The target was the ribonuclease P protein component from Candidatus Atelocyanobacterium thalassa.

Target sequence: MGLPKNNRLRHYKAFKSVYKRGECYQSSQFIMHSLFDTNKNHQILPTQFGISISQKVSKKAIVRNYLKRQVKSVIRTFLPKIVSGYQVVIVVKKQPQVCQYNIFLREIKELLINAKIVYGY

Starting minibinder sequence: MKKRKVTAKEIAEIVSEIQEMMESGNFYDEDDEDVDDEYLEEMKEEGKEEARKLLKKGDKESLLEAIKFMGKNFSKRSALAFYEGMKEVANQ

Folding the sequences together gives this model.
């Protein structure tokens, strides 16, 4: 139950480009890198998201996979209002102890608004 | 102070060691709907391209950074495919 295929950032080069050239936004739980990009034909594609988890958050793969699912679930709720053309990497810096989904929802919303990647808020 | 180029032998040895570590651990990956044979072949090709770049102009630190980058941003299956591509180039 992940993101729609067209909204997934999947390639090594794309991740490297976003980290190198993207604008950086921060919140308590996340660092978000966003890069407005076009394909080879200068076409604007649906915005694509990649999720990154530092081993500093947890060395347990089960925990990191759970956090990725939580972030993907939050992103899915905003997809109807997502502006096209961005490549985005969201890095989880730390895990809250309680109310994790609600904290993720609020902070990711704020990051997307600040980056002008969502509209209608 | 002086950076030494990474060798094909170093790439093959380090990549093989990382693959063994990943395969021997209790590492759980959620299957992504996009992780199919076609995608894994694309990741392998990107691994080949990265190894070629490293052999031309890379050092050991650049190799280790690529490995760290893969572990941070990609699933186990994706990273293993990438590493297999690197190893194929290194063994040519």
């Amino acid at each position: 139950m992940g993101l729609p295929k067209n909204n997934r950032l999947r390639h090594y080069k794309a991740f490297k480009s976003v980290y190198k050239r993207g604008e950086c936004y921060q919140s308590s739980q996340f660092i978000m890198h966003s890069l407005f990009d076009t394909n080879k034909n200068h076409q604007i594609l649906p915005t694509q998201f990649g999720i990154s988890i530092s081993q500093k958050v947890s060395k347990k793969a089960i925990v990191r996979n759970y956090l990725k699912r939580q972030v993907k679930s939050v992103i899915r709720t905003f997809l109807p209002k997502i502006v096209s053309g961005y490549q985005v990497v969201i890095v989880v810096k730390k895990q809250p102890q309680v109310c994790q989904y609600n904290i993720f929802l609020r902070e990711i919303k704020e990051l997307l608004i600040n980056a002008k990647i969502v509209y209608g808020y | 102070m002086k950076k030494r180029k990474v060798t094909a032998k170093e790439i093959a040895e380090i990549v093989s060691e990382i693959q063994e570590m990943m395969e021997s651990g209790n590492f759980y990956d959620e299957d992504d709907e996009d992780v199919d044979d076609e995608y894994l072949e694309e990741m392998k090709e990107e691994g080949k391209e990265e190894a070629r770049k490293l052999l031309k102009k890379g050092d050991k630190e650049s190799l280790l950074e690529a490995i760290k980058f893969m572990g941070k941003n990609f699933s186990k299956r994706s990273a293993l495919a990438f590493y297999e591509g690197m190893k194929e180039v290194a063994n040519q």

All structures and binding effects were predicted from computer-generated interfaces, and none was measured.

## Variant 1: Tyr39 and Glu42

Introduced into the binder, p.Tyr39Val and p.Glu42Tyr were a predicted setback for binding. Both sat in helix 3. Valine still touched target Arg10 but, lacking a hydroxyl, lost the hydrogen bond to its backbone, while Tyr42 lay against target His11 as glutamate had. The missing bond was a plausible cause, though neither substitution was tested alone. The starting design remained the parent sequence.

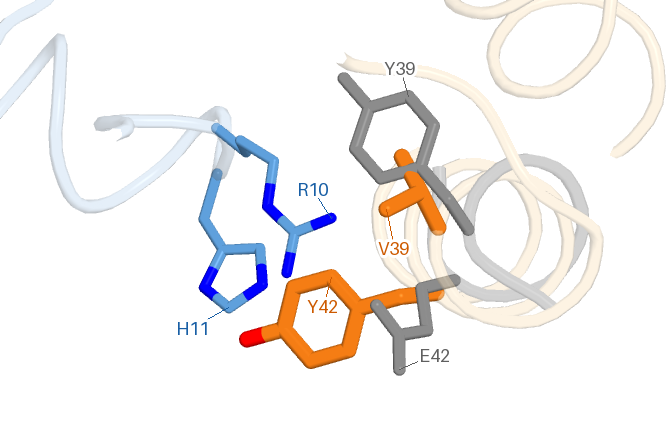
Binder p.Tyr39Val and p.Glu42Tyr beside target Arg10 and His11, with old side chains gray, new ones orange and target residues blue. Dashes in these pictures mark polar contacts in a single prediction; the description keeps to bonds found in a majority of the models.

## Variant 2: Tyr28 and Leu80

There was reason to expect that p.Tyr28Phe and p.Leu80Ile made binding neither stronger nor weaker. Either ring at loop position 28 only grazed target Ala61, and position 80 in helix 5 had no lasting target contact. Binder Phe27 gained a backbone hydrogen bond to target Arg64 without evident benefit, and neither substitution was kept.

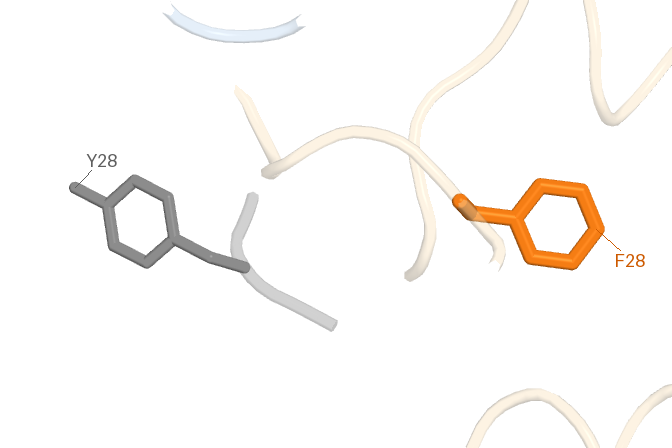
Binder p.Tyr28Phe, with the old binder overlaid on the new pose and no target residue near enough to draw.

## Variant 3: Three acids and Phe82

With p.Asp29Glu, p.Glu33Asp, p.Glu46Asp and p.Phe82Met, the binder's predicted grip loosened. Glu46 in helix 3 had hydrogen-bonded to the backbone of target Tyr12 and Lys13. The shorter aspartate bonded to target His11 and Tyr12 but no longer reached Lys13, which may have mattered. Binder positions 29 and 33 were peripheral, and Met82 preserved the contact with target Tyr12. Binder Glu30 also lost its salt bridge to target Arg69. The parent sequence stood.

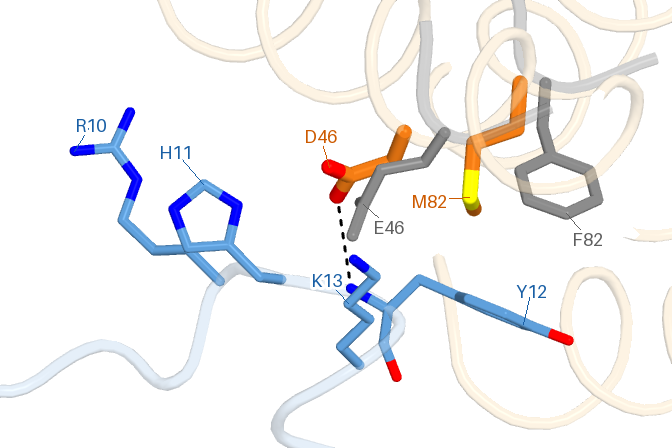
Binder p.Glu46Asp and p.Phe82Met with target Arg10, His11, Tyr12 and Lys13.

## Variant 4: Helices 3 and 5

Together, p.Tyr39Phe, p.Glu42Asp, p.Glu50Gln and p.Phe82Glu were a large predicted setback and were dropped. The original residues had engaged target Arg10, His11 and Tyr12, but the variant could not be placed reliably, so its contacts were unknown. Removing the Tyr39 hydroxyl and putting a charge where Phe82 had met the target's Tyr12 ring were both possible costs.

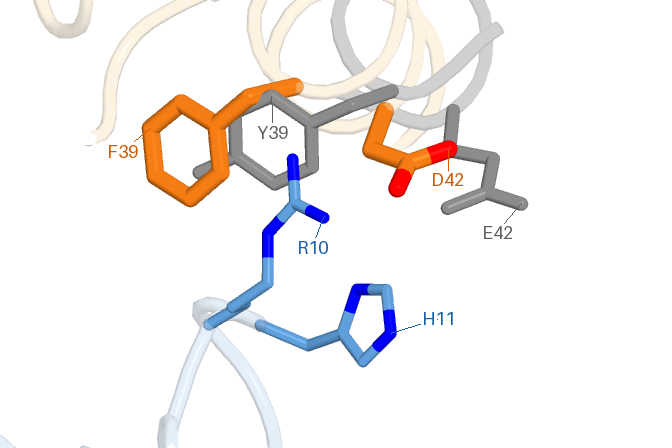
Binder p.Tyr39Phe and p.Glu42Asp with target Arg10 and His11.

## Variant 5: Phe69 and Phe74

The pair p.Phe69Met and p.Phe74Tyr was expected to make binding much weaker. Met69 in helix 4 retained contact with target Tyr12, Phe15, Lys16 and Tyr19. In the following loop, Tyr74 traded packing against target His11 and Tyr12 for hydrogen bonds to the backbone there, while binder Glu50 lost its bond to target Tyr12. The added hydroxyl may have disturbed a snug site, a reminder that new hydrogen bonds need not help. Neither change was carried forward.

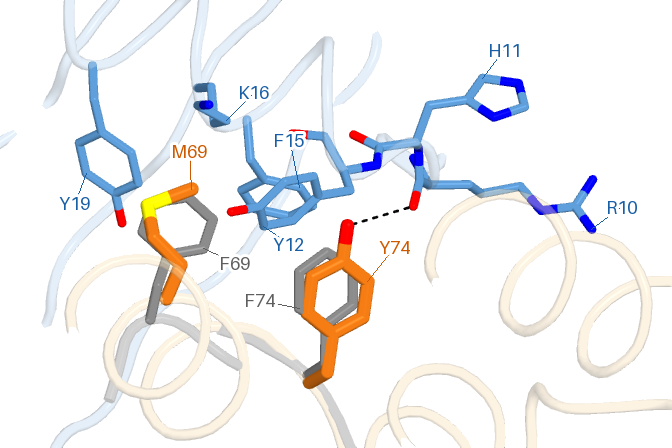
Binder p.Phe74Tyr and p.Phe69Met among target Arg10, His11, Tyr12, Phe15, Lys16 and Tyr19.

## Variant 6: Asp34 and Lys72

The modelled grip of the p.Asp34Glu and p.Lys72Tyr variant loosened. Despite its unchanged charge, Glu34 in helix 2 lost the salt bridges to target Arg8 and Arg10. Position 72 in helix 4 left target Ser52 for Gln55, Arg64 and Lys68, and neighboring binder Asn73 lost its hydrogen bond to target Tyr19. Either substitution could have been responsible, and both were discarded.

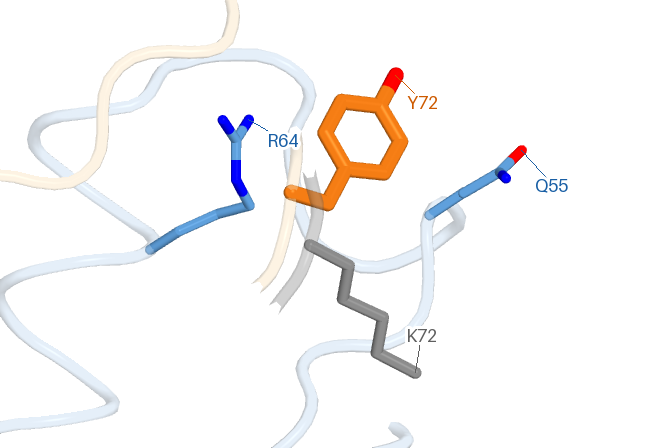
Binder p.Lys72Tyr near target Gln55 and Arg64, with the old binder overlaid on the new pose.

## Variant 7: Phe69 and Lys72

Introduced into helix 4, p.Phe69Ile and p.Lys72Asn were a predicted improvement for binding. Ile69 gave up target Phe15 but kept Tyr12, Lys16 and Tyr19. Whereas Lys72 had rested on target Ser52, Asn72 settled against Ile53 and Ser54 and formed a main-chain hydrogen bond with Ile53. Binder Glu50 also gained a salt bridge to target Lys16. Smaller side chains and less positive charge may have eased the approach to this basic surface. This variant became the parent sequence.

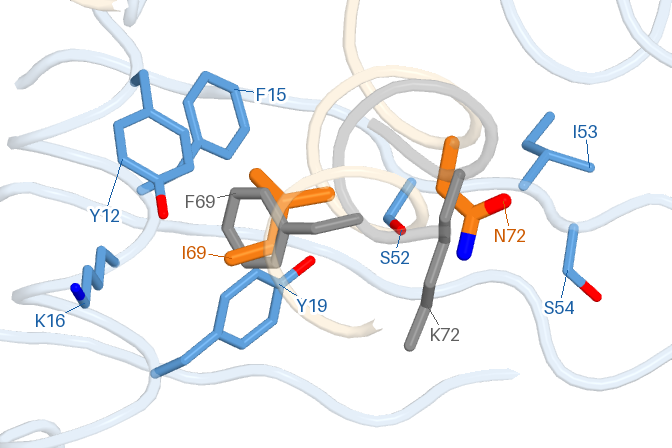
Binder p.Phe69Ile and p.Lys72Asn with target Tyr12, Phe15, Lys16, Tyr19 and Ser52 through Ser54.

## Variant 8: Positions 28, 33, 49 and 74

There was reason to expect that p.Tyr28Ala, p.Glu33Asp, p.Glu49Lys and p.Phe74Tyr made binding much weaker. In the new parent sequence, Tyr28 had bonded to the backbone of target Ile53 and leaned on Arg64, and alanine did neither. Position 33 stayed marginal, but reversing the charge at 49 broke a salt bridge to target Lys13. Tyr74 again lost packing against target His11 and Tyr12, making it a recurring suspect. The set was rejected.

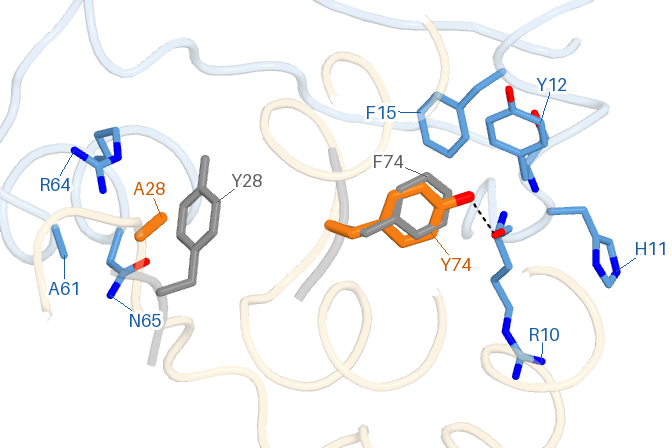
Binder p.Phe74Tyr and p.Tyr28Ala with target residues including Arg10, Tyr12, Phe15, Ala61 and Arg64.

## Variant 9: Gly25 and Asp31

With p.Gly25Ala and p.Asp31Leu, the computed grip neither tightened nor loosened. These positions, in helices 1 and 2, made no persistent target contact before or after. Binder Asp34 lost its salt bridge to target Arg10, suggesting that this pairing was dispensable. The parent sequence was unchanged.

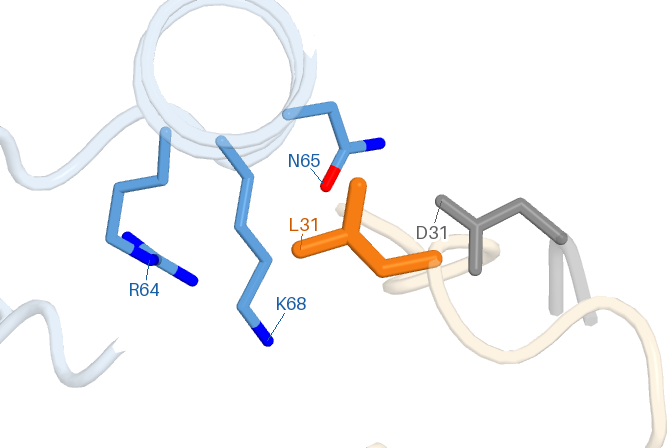
Binder p.Asp31Leu with target Arg64, Asn65 and Lys68.

## Variant 10: Positions 26, 28, 34 and 46

In combination, p.Asn26Leu, p.Tyr28Leu, p.Asp34Thr and p.Glu46Arg were a major predicted setback. Position 26 stayed off the interface, Leu28 lost the bond to target Ile53, and Thr34 could not form salt bridges with target Arg8 and Arg10. Arg46 abandoned the glutamate's hold on target His11, Tyr12 and Lys13. Backbone amides welcome a carboxylate and basic surfaces repel arginine, so this reversal probably contributed. None was retained.

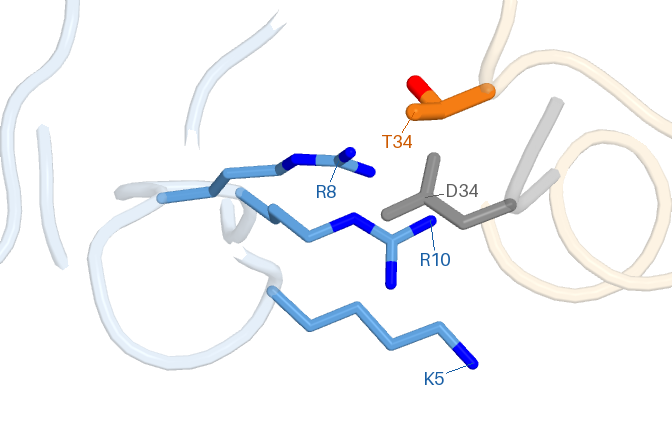
Binder p.Asp34Thr with target Lys5, Arg8 and Arg10.

## Variant 11: Ile69 and Phe74

The substitutions p.Ile69Asp and p.Phe74Leu were expected to weaken binding greatly. Ile69 had covered target Tyr12, Lys16 and Tyr19, whereas aspartate merely brushed Tyr12. Leu74 kept target Arg10, Tyr12 and Phe15 but lost His11. Burying a carboxylate is costly, so poorer coverage of this aromatic patch was a likely explanation. Both changes were set aside.

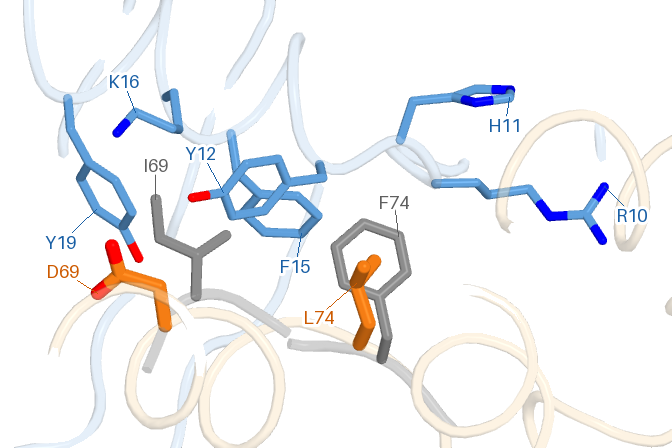
Binder p.Phe74Leu and p.Ile69Asp among target Arg10, His11, Tyr12, Phe15, Lys16 and Tyr19.

## Variant 12: Positions 25, 27, 41 and 43

With p.Gly25Ala, p.Phe27Glu, p.Glu41Asn and p.Met43Leu, the predicted grip tightened. Loop residue Phe27 had only skimmed the target, but Glu27 rested on target Ala61 and formed a salt bridge with Arg64. Nearby, binder Asp31 paired with target Lys68 and Lys72, although binder Asp34 let go of target Arg10. Ala25 and Asn41 made no stable contact, and Leu43 remained marginal. Better charge matching seemed the likeliest reason, though no substitution was isolated. All four entered the parent sequence.

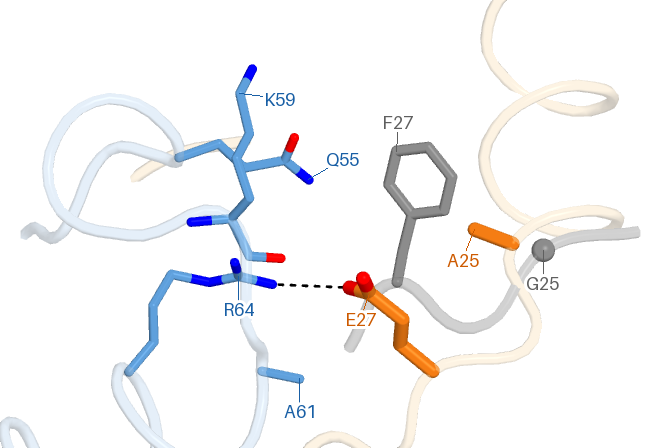
Binder p.Phe27Glu and p.Gly25Ala with target Gln55, Lys59, Ala61 and Arg64.

## Variant 13: Asn73 and Phe74

Introduced side by side, p.Asn73Ile and p.Phe74Tyr were a severe setback for predicted binding. Ile73 still touched target Phe15, Tyr19 and Ser52 but could not reproduce asparagine's hydrogen bonds to the latter two. Tyr74 once more gave up packing against target His11 and Tyr12. Unpaired polar groups at one site and crowding at the other may have combined. The parent sequence was retained.

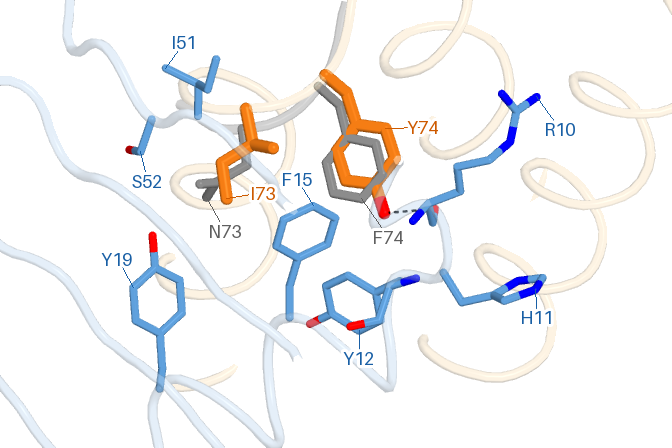
Binder p.Asn73Ile and p.Phe74Tyr with target residues including Arg10, Tyr12, Phe15, Tyr19 and Ser52.

## Variant 14: Ile11 and Ser62

There was reason to expect that p.Ile11Met and p.Ser62Asp left binding about the same. These binder positions, in helices 1 and 4, had no consistent target partner in either form, so the added negative charge apparently had nothing to pair with. Neither was adopted.

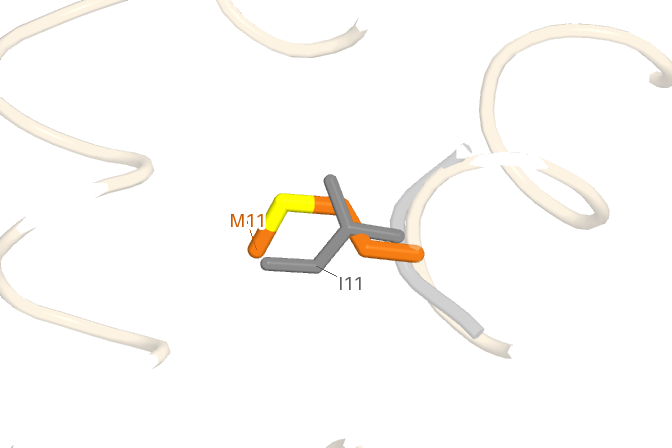
Binder p.Ile11Met, with no target residue near enough to draw.

## Variant 15: Positions 27, 28, 43 and 70

With p.Glu27Gln, p.Tyr28Phe, p.Leu43Phe and p.Met70Arg, the modelled grip loosened sharply, and the variant was dropped. No dependable binding arrangement emerged, so only the old contacts offered clues. Gln27 removed the charge that had paired with target Arg64, while Arg70 put a positive charge where methionine had met target Tyr12. Effects from the two new phenylalanines could not be excluded.

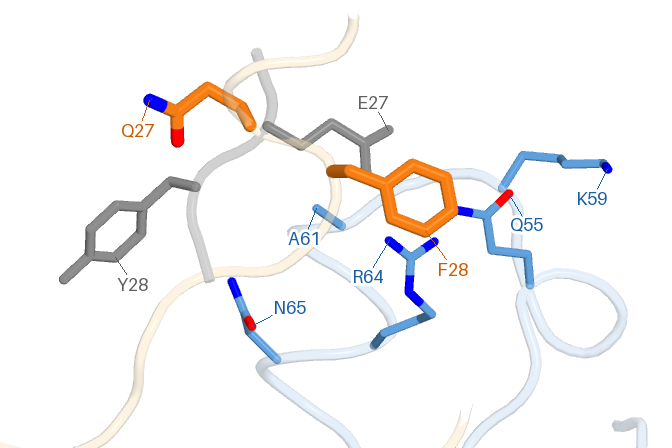
Binder p.Tyr28Phe and p.Glu27Gln overlaid on the earlier design's pose, with target Gln55, Lys59, Ala61, Arg64 and Asn65.

## Variant 16: Ile11 and Ala66

Introduced into the binder, p.Ile11Met and p.Ala66Val were a neutral change for predicted binding. Met11 again stayed clear of the target, and Val66 in helix 4 touched target Tyr12 as alanine had. Binder Glu50 lost its hydrogen bond to that tyrosine, and binder Ile69 lost target Lys16. The contacts did not explain why this cost so little. Neither substitution was kept.

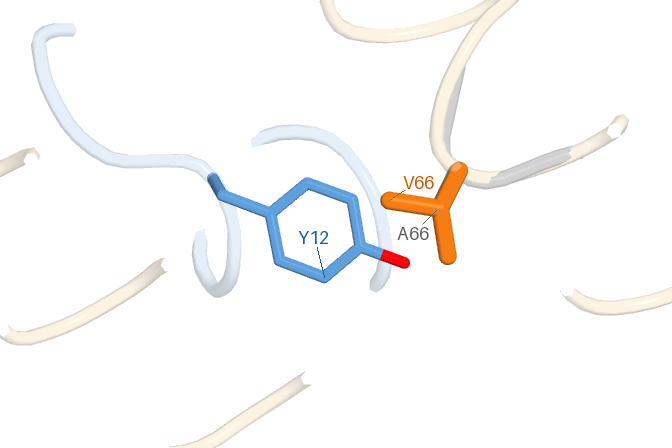
Binder p.Ala66Val beside target Tyr12.

## The resulting design

The best design was variant 12, predicted to bind far better than the start. It carried p.Gly25Ala, p.Phe27Glu, p.Glu41Asn, p.Met43Leu, p.Phe69Ile and p.Lys72Asn.

Final sequence: MKKRKVTAKEIAEIVSEIQEMMESANEYDEDDEDVDDEYLNELKEEGKEEARKLLKKGDKESLLEAIKIMGNNFSKRSALAFYEGMKEVANQ

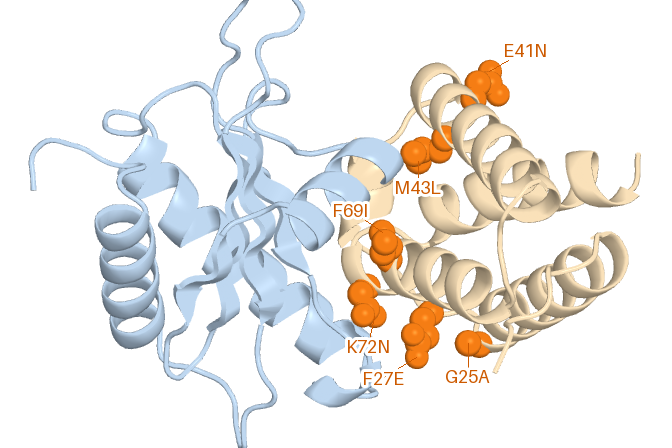
The whole final complex, with the target pale blue, the binder pale orange and side chains that differ from the start as orange spheres.

The predictions favored nonpolar packing around target Tyr12, supplied by binder Ala66, Ile69, Met70, Phe74 and Phe82. Around it they favored well-placed polar groups: binder Tyr39 and Glu46 reaching the target backbone at Arg10, Tyr12 and Lys13, a compact Asn72 against target Ile53, and Asn73 bonding to target Tyr19 and Ser52. Acids at binder positions 27, 29, 30, 31, 34 and 50 matched the target's arginines and lysines.

Because substitutions always came in groups, lessons about single positions remained inferences. Within that limit, the predictions argued against tyrosine at binder position 74, charge at 69 or 70, shortening or reversing the acid at 46, and removing the hydrogen-bonding groups at 39 and 73.